Q: The target is a DUF2218 domain-containing protein from Rhodobacterales, possibly a single domain of it. Its sequence: MHVTTGTFATAQGARYLQQLCKHFAHKIETSCSETEGRLHYDMGTAFLTADENGLTVRFELKNDDAFEAAQHVIDSHLERFAFRENFKHMDWDWTPPPARRSVPRAAADMLREHMPGLHAFLRESANRLR

The starting binder is a nanobody: QVQLVESGGGSVQAGGSLRLSCAASGRIDDDYIMAWFRQAPGKERENVAVIYLFSGRTYYAESVKGRFTISRDNAKNTVYLQMNSLKPEDTAVYYCAALPPYSYLITRPEKYDYWGQGTQVTVSS

Where do they meet?

A: The site spans the target's helical residues H23, F24, A66, A69, H72, V73, S76, H77, R80 and F81, plus loop residues K27, D42, M43, K62, N63 and D65. Numbering is sequential along each chain, without an antibody scheme, and every swap is in the binder. All structures and binding outcomes here are computed, not measured.

Q: The first trial is D31->Y in CDR1. The aspartate hydrogen-bonds to the target's H23 and H77 and forms a salt bridge with K27. What happens?

A: Predicted affinity falls steeply, and no reliable binding position emerges. Tyrosine is bulky and uncharged, so it probably cannot serve this cluster of polar partners. The starting design remains the current lead.

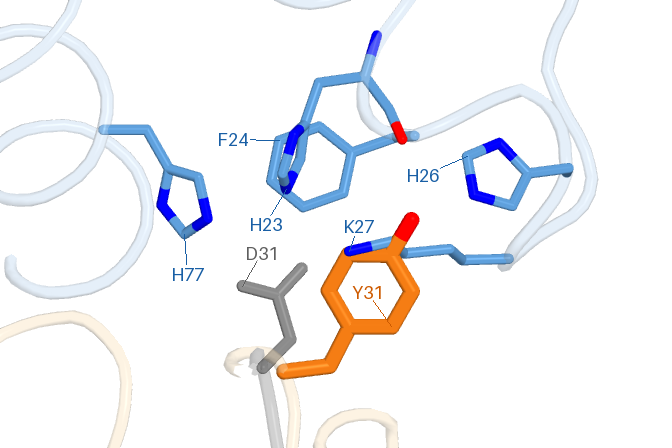
D31->Y overlaid on the earlier pose near target H23, K27 and H77, with the old side chain gray, the new one orange and target residues blue. Throughout, dashed lines are the polar contacts of just the one model drawn; the discussion ignores those that don't recur across predictions.

Q: What about Y102->F with Y104->I in CDR3? Y102 rests against target F24, I28, Y41 and V73, and Y104 against M43, N63, D65 and A66.

A: The pair ranks worse. The binder shifts, and F102 keeps the same partners while I104 retains only A66. Lost coverage at 104 is a plausible cause, though the swaps are not separated.

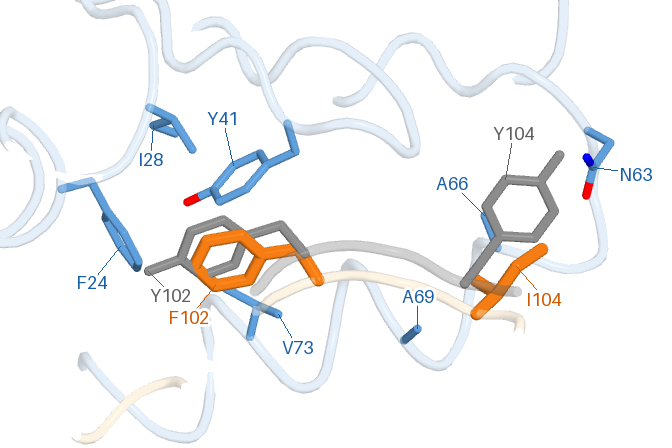
Y102->F and Y104->I near target F24, Y41, A66 and V73.

Q: And Y104->R alone, replacing the ring that lies on target M43, N63, D65 and A66?

A: The modelled interface deteriorates badly, leaving the placement uncertain. Despite the acidic target D65 nearby, this spot seems to suit a broad ring better than a flexible charge.

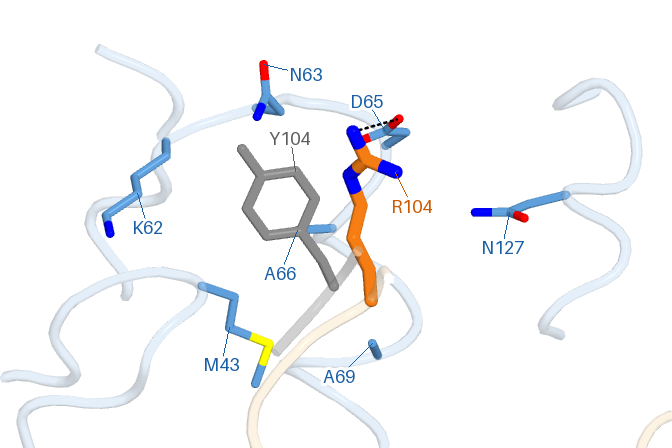
Y104->R near target M43, N63, D65 and A66.

Q: In CDR2, S55 hydrogen-bonds to target H72. How does S55->T fare?

A: It ranks far worse, with no dependable pose. Threonine keeps the hydroxyl, so its extra methyl may crowd the site or disturb the loop, but the contacts cannot confirm that.

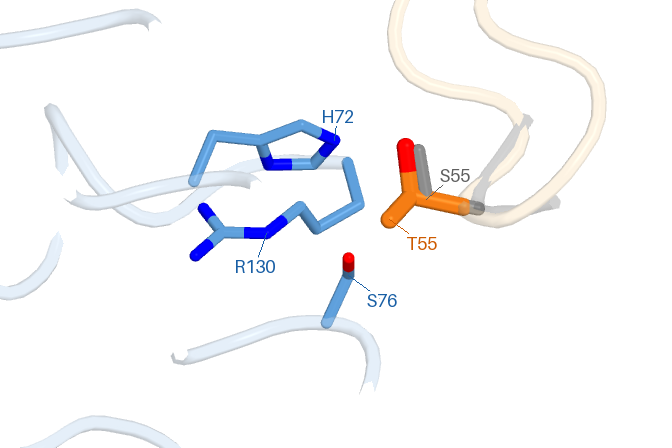
S55->T overlaid on the earlier pose near target H72 and S76.

Q: Next is R57->H in CDR2. The arginine forms a salt bridge with target E68, and both leans on H72 and hydrogen-bonds to it.

A: This variant is predicted to bind more weakly. In a shifted pose, histidine still touches H72 but makes neither polar link, probably because it is shorter and mostly neutral.

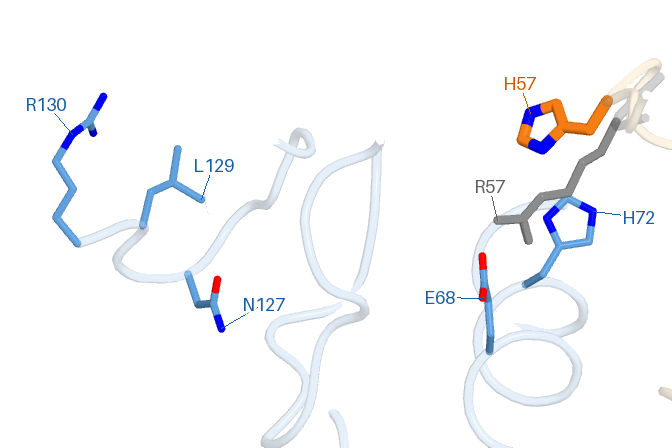
R57->H near target E68 and H72.

Q: L105 in CDR3 has no consistent contact with the target. What does L105->R do?

A: Predicted affinity rises, and this becomes the current lead. R105 lies against target D65 and forms a salt bridge, so an idle position apparently gains a complementary charge. The binder also shifts, adding hydrogen bonds from S103 to target D42 and from Y104 to target N63.

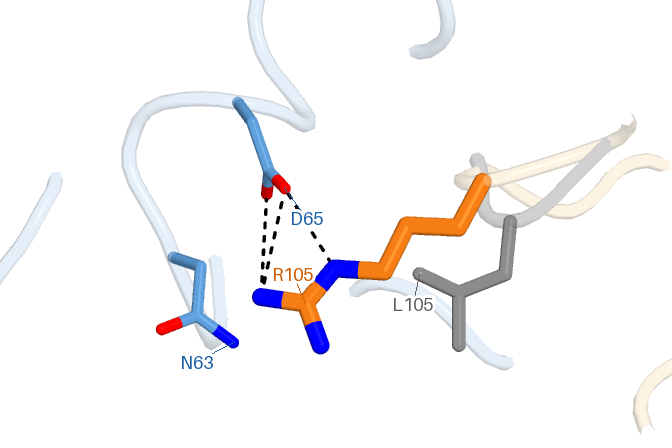
L105->R near target N63 and D65.

Q: On that lead, S103->D replaces the serine bonded to target D42. The result?

A: The design ranks worse. Two negative charges now sit close together, and repulsion likely drives the accompanying shift. The salt bridges from binder R105 to target D65 and binder K111 to target D42 both disappear.

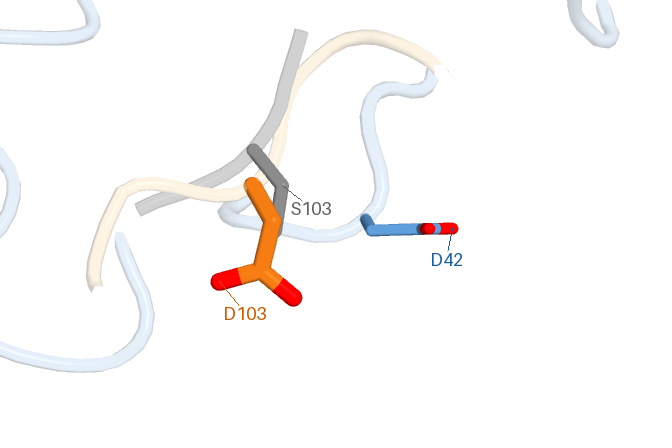
S103->D beside target D42.

Q: What about D31->I, where the aspartate engages target H23, K27 and H77?

A: Predicted affinity drops sharply, and the complex has no trustworthy arrangement. Isoleucine is nearer aspartate's size than tyrosine is, which suggests that the missing carboxylate matters beyond bulk.

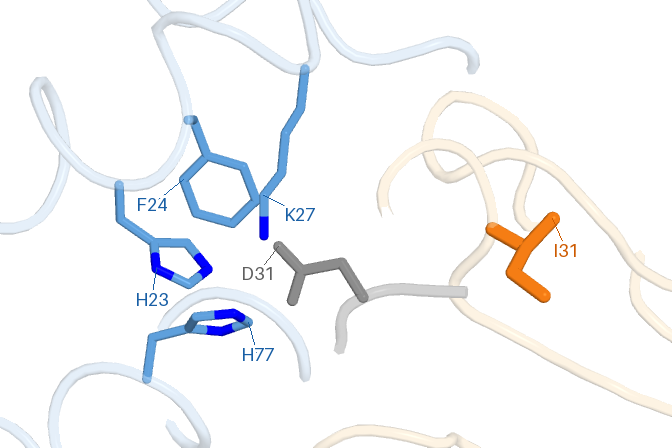
D31->I overlaid on the earlier pose near target H23, K27 and H77.

Q: Now Y52->R with F54->Y, both in CDR2. Y52 sits against target H72. F54 covers H23, S76, H77 and R80, with a backbone hydrogen bond to R80.

A: The ranking is essentially unchanged, so the current lead stays. R52 only grazes target A69, H72 and V73, while Y54 keeps the phenylalanine's contacts. Both swaps could be neutral, or they could offset each other.

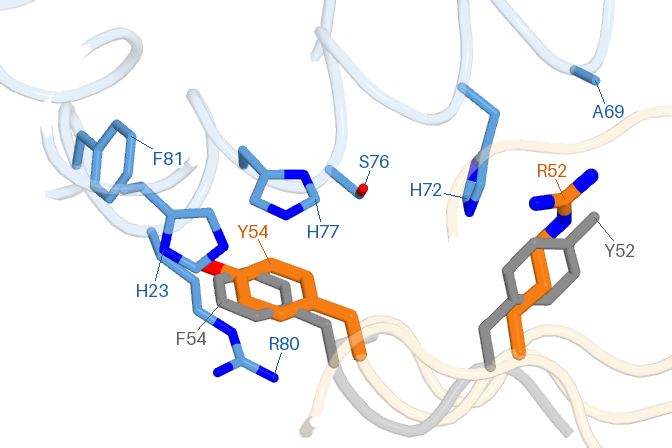
Y52->R and F54->Y near target H72, S76, H77 and R80.

Q: P101 in CDR3 just brushes target K27 and I28. What comes of P101->Y?

A: The modelled interface improves, making this the current lead. Y101 has only a glancing contact with target D42, which does not explain the gain. The pose shifts, so removing proline may let the loop settle differently.

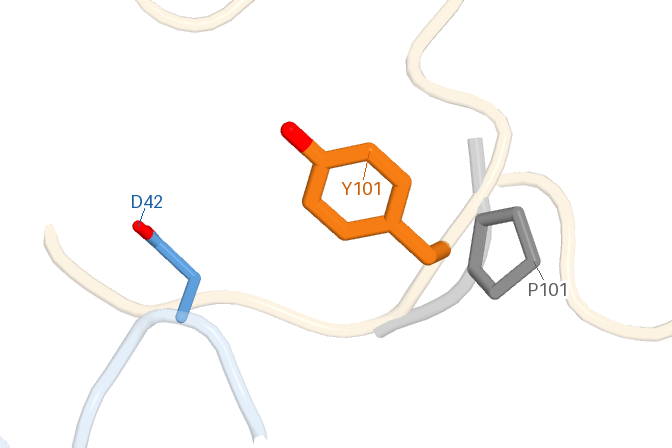
P101->Y near target D42, with the old binder laid onto the new pose.

Q: Binder Y102 now lies against target H72, V73 and H77. How does Y102->Q compare?

A: Predicted affinity holds about level, and the swap is not kept. Glutamine still reaches V73 and H77, suggesting that a neutral polar side chain can stand in for the ring in this pose.

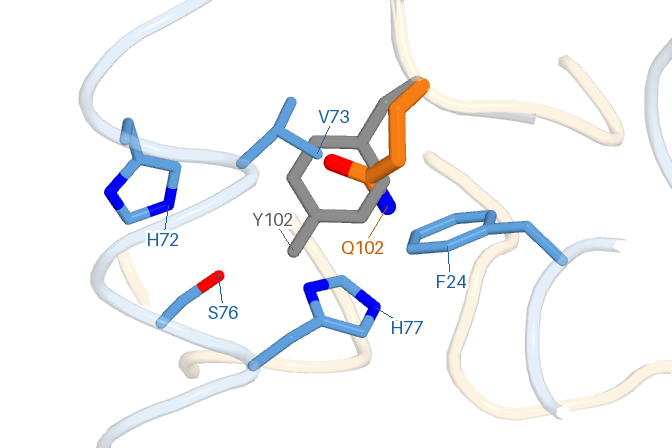
Y102->Q near target H72, V73 and H77.

Q: And D31->G with Y102->W? The aspartate links target H23, K27 and H77, and the tyrosine touches H72, V73 and H77.

A: Together they rank worse. The binder adopts a different pose, with G31 making no lasting contact. W102 meets target F24, K27, Y41, M43 and V73, and bonds backbone to backbone with M43. Those contacts may fail to repay the lost aspartate, though either swap could be responsible.

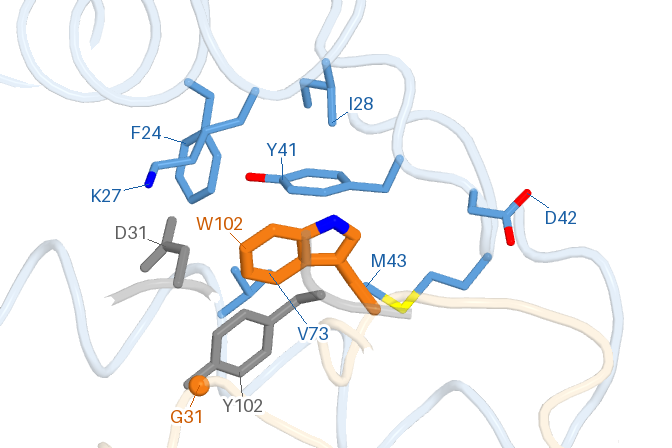
D31->G and Y102->W near target F24, K27, Y41, M43 and V73.

Q: In CDR3, S103 hydrogen-bonds to target D42 and K111 forms a salt bridge with it. What about S103->L with K111->Y?

A: This design is predicted to bind far more weakly, and its position is unresolved. Removing both polar partners of D42 is the likely problem, although their shares are unknown.

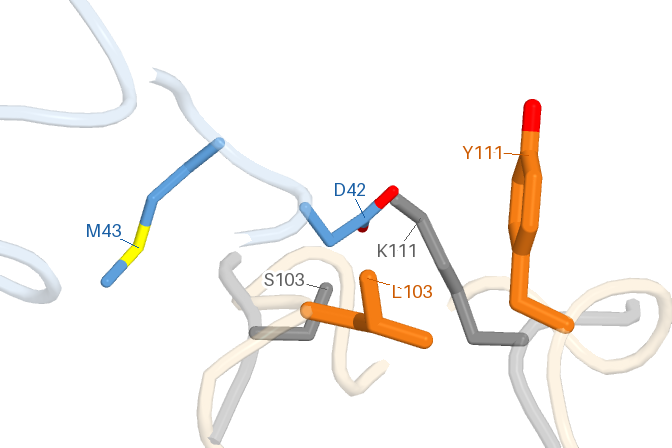
S103->L and K111->Y overlaid on the earlier pose near target D42 and M43.

Q: Next come Y52->R and R105->Y. Y52 contacts target H72, and R105 pairs with target D65.

A: The modelled interface deteriorates severely. The binder shifts, R52 touches target L129, Y105 moves against D42, and binder D31 loses its bond to target H77. Since Y52->R appeared in a neutral pair earlier, suspicion falls on the lost D65 salt bridge, without proof.

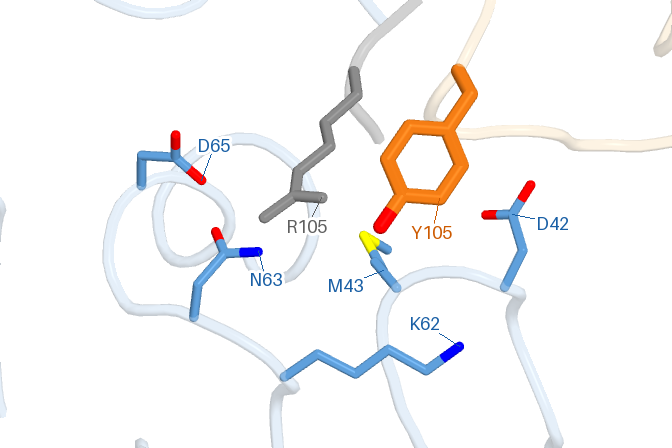
R105->Y near target D42, N63 and D65.

Q: What about Y32->G in CDR1 with F54->Y? Y32 has no stable target contact, while F54 lies on target S76, H77 and R80.

A: The pair ranks better and becomes the current lead. G32 also makes no steady contact, while Y54 keeps the old partners and adds target H23. As the pose shifts, binder D30 trades its salt bridge with target R80 for one with K27, and D31 meets target F24. Glycine may let CDR1 reposition, but neither swap can claim the credit alone.

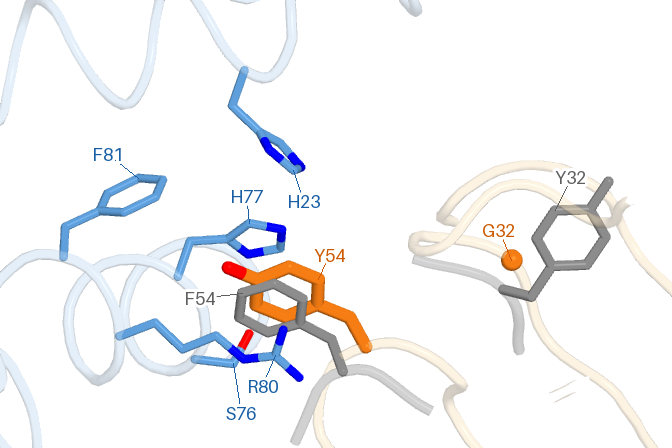
Y32->G and F54->Y, with target H23, S76, H77 and R80.

Q: Y54 now covers target H23, S76, H77 and R80. What does Y54->N do?

A: Predicted affinity falls. Asparagine hydrogen-bonds to H77 and R80 but gives up the broad contact, and binder R57 loses its bond to target H72 as the pose shifts. An aromatic face seems more useful here than small polar links.

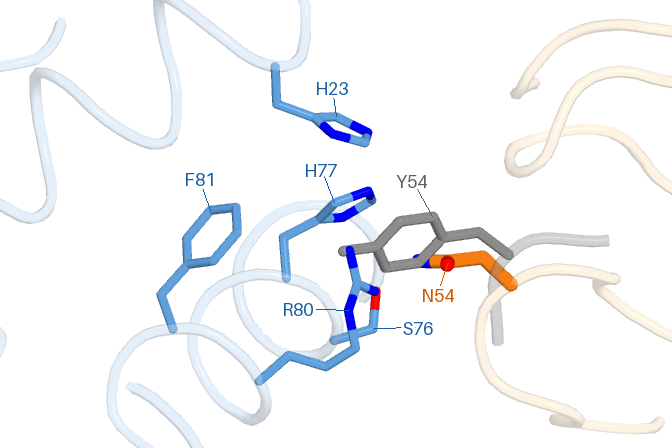
Y54->N near target H23, S76, H77 and R80.

Q: Now Y102->F with Y104->V. Y102 touches target M43, A69, H72 and V73, and hydrogen-bonds to the backbone of A69 and V73. Y104 touches M43, D65 and A66, and bonds to N63.

A: The result ranks worse. F102 keeps M43, A69 and V73, and V104 keeps M43 and A66, but neither side chain can hydrogen-bond. Binder R105 also loses close contact with target N63 and D65. The missing hydroxyls and the smaller residue at 104 may both contribute.

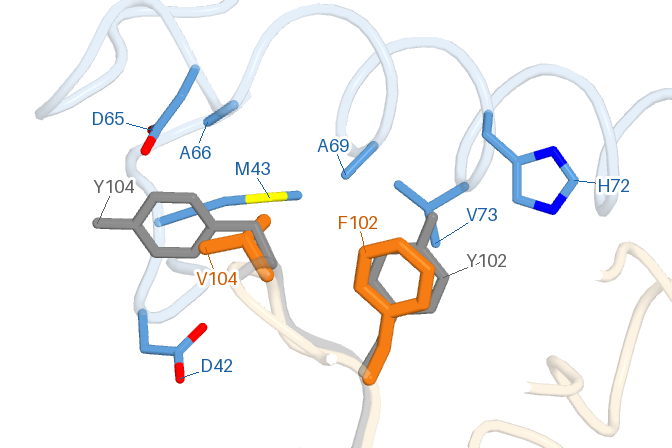
Y102->F and Y104->V near target M43, A66, A69 and V73.

Q: And Y102->K alone, replacing that tyrosine on target M43, A69, H72 and V73?

A: It is predicted to bind much more weakly. Lysine touches only V73, and the shifted pose costs binder R105 its contacts with target N63. A positive charge probably fits poorly on this largely nonpolar patch, where neutral glutamine was tolerated on an earlier lead.

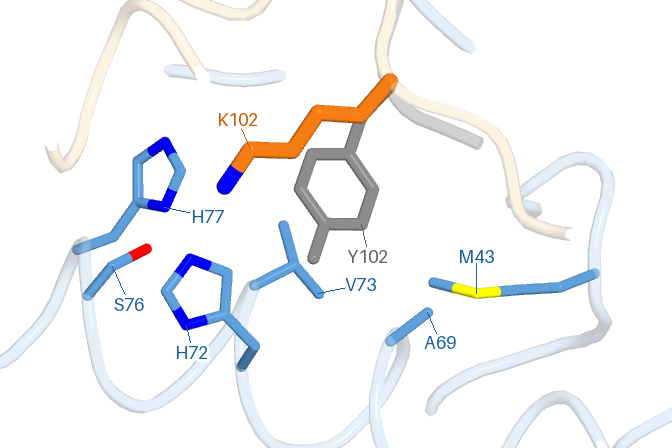
Y102->K near target M43, A69, H72 and V73.

Q: Which design is best overall?

A: The one carrying L105->R, P101->Y, Y32->G and F54->Y. It ranks far better than the start, and its interface is predicted with confidence. Its sequence: QVQLVESGGGSVQAGGSLRLSCAASGRIDDDGIMAWFRQAPGKERENVAVIYLYSGRTYYAESVKGRFTISRDNAKNTVYLQMNSLKPEDTAVYYCAALPYYSYRITRPEKYDYWGQGTQVTVSS

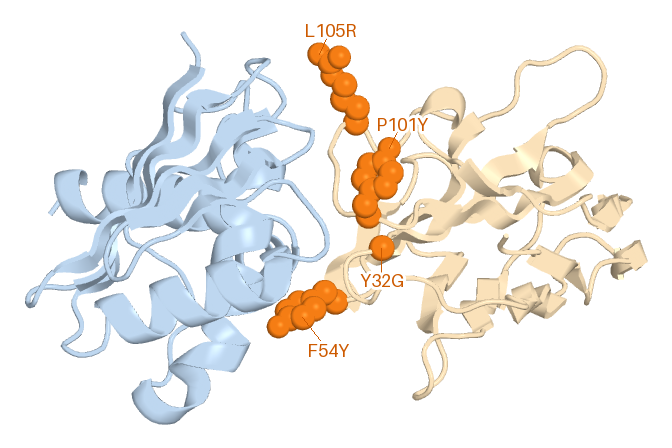
The final complex, with the target pale blue, the binder pale orange and the side chains that differ from the start as orange spheres.

Q: What does this target want from a binder?

A: The predictions favor complementary charges: aspartate at binder 31 facing target H23, K27 and H77, and arginine at 105 facing target D65. Target D42 suits the binder's S103 and K111, while target H72 suits S55 and R57.

They also favor an aromatic ring at 54 over target S76, H77 and R80, and tyrosine at 104 over M43, D65 and A66. Tyrosine at 102 combines nonpolar contact with hydrogen bonds, although glutamine matches it in one setting. Y101 and G32 belong to the best design, perhaps for their effect on loop shape.

The predictions argue against replacing the carboxylate at 31, putting an acid beside target D42, placing lysine at 102 or arginine at 104, shrinking the ring at 54, or adding even a methyl at 55.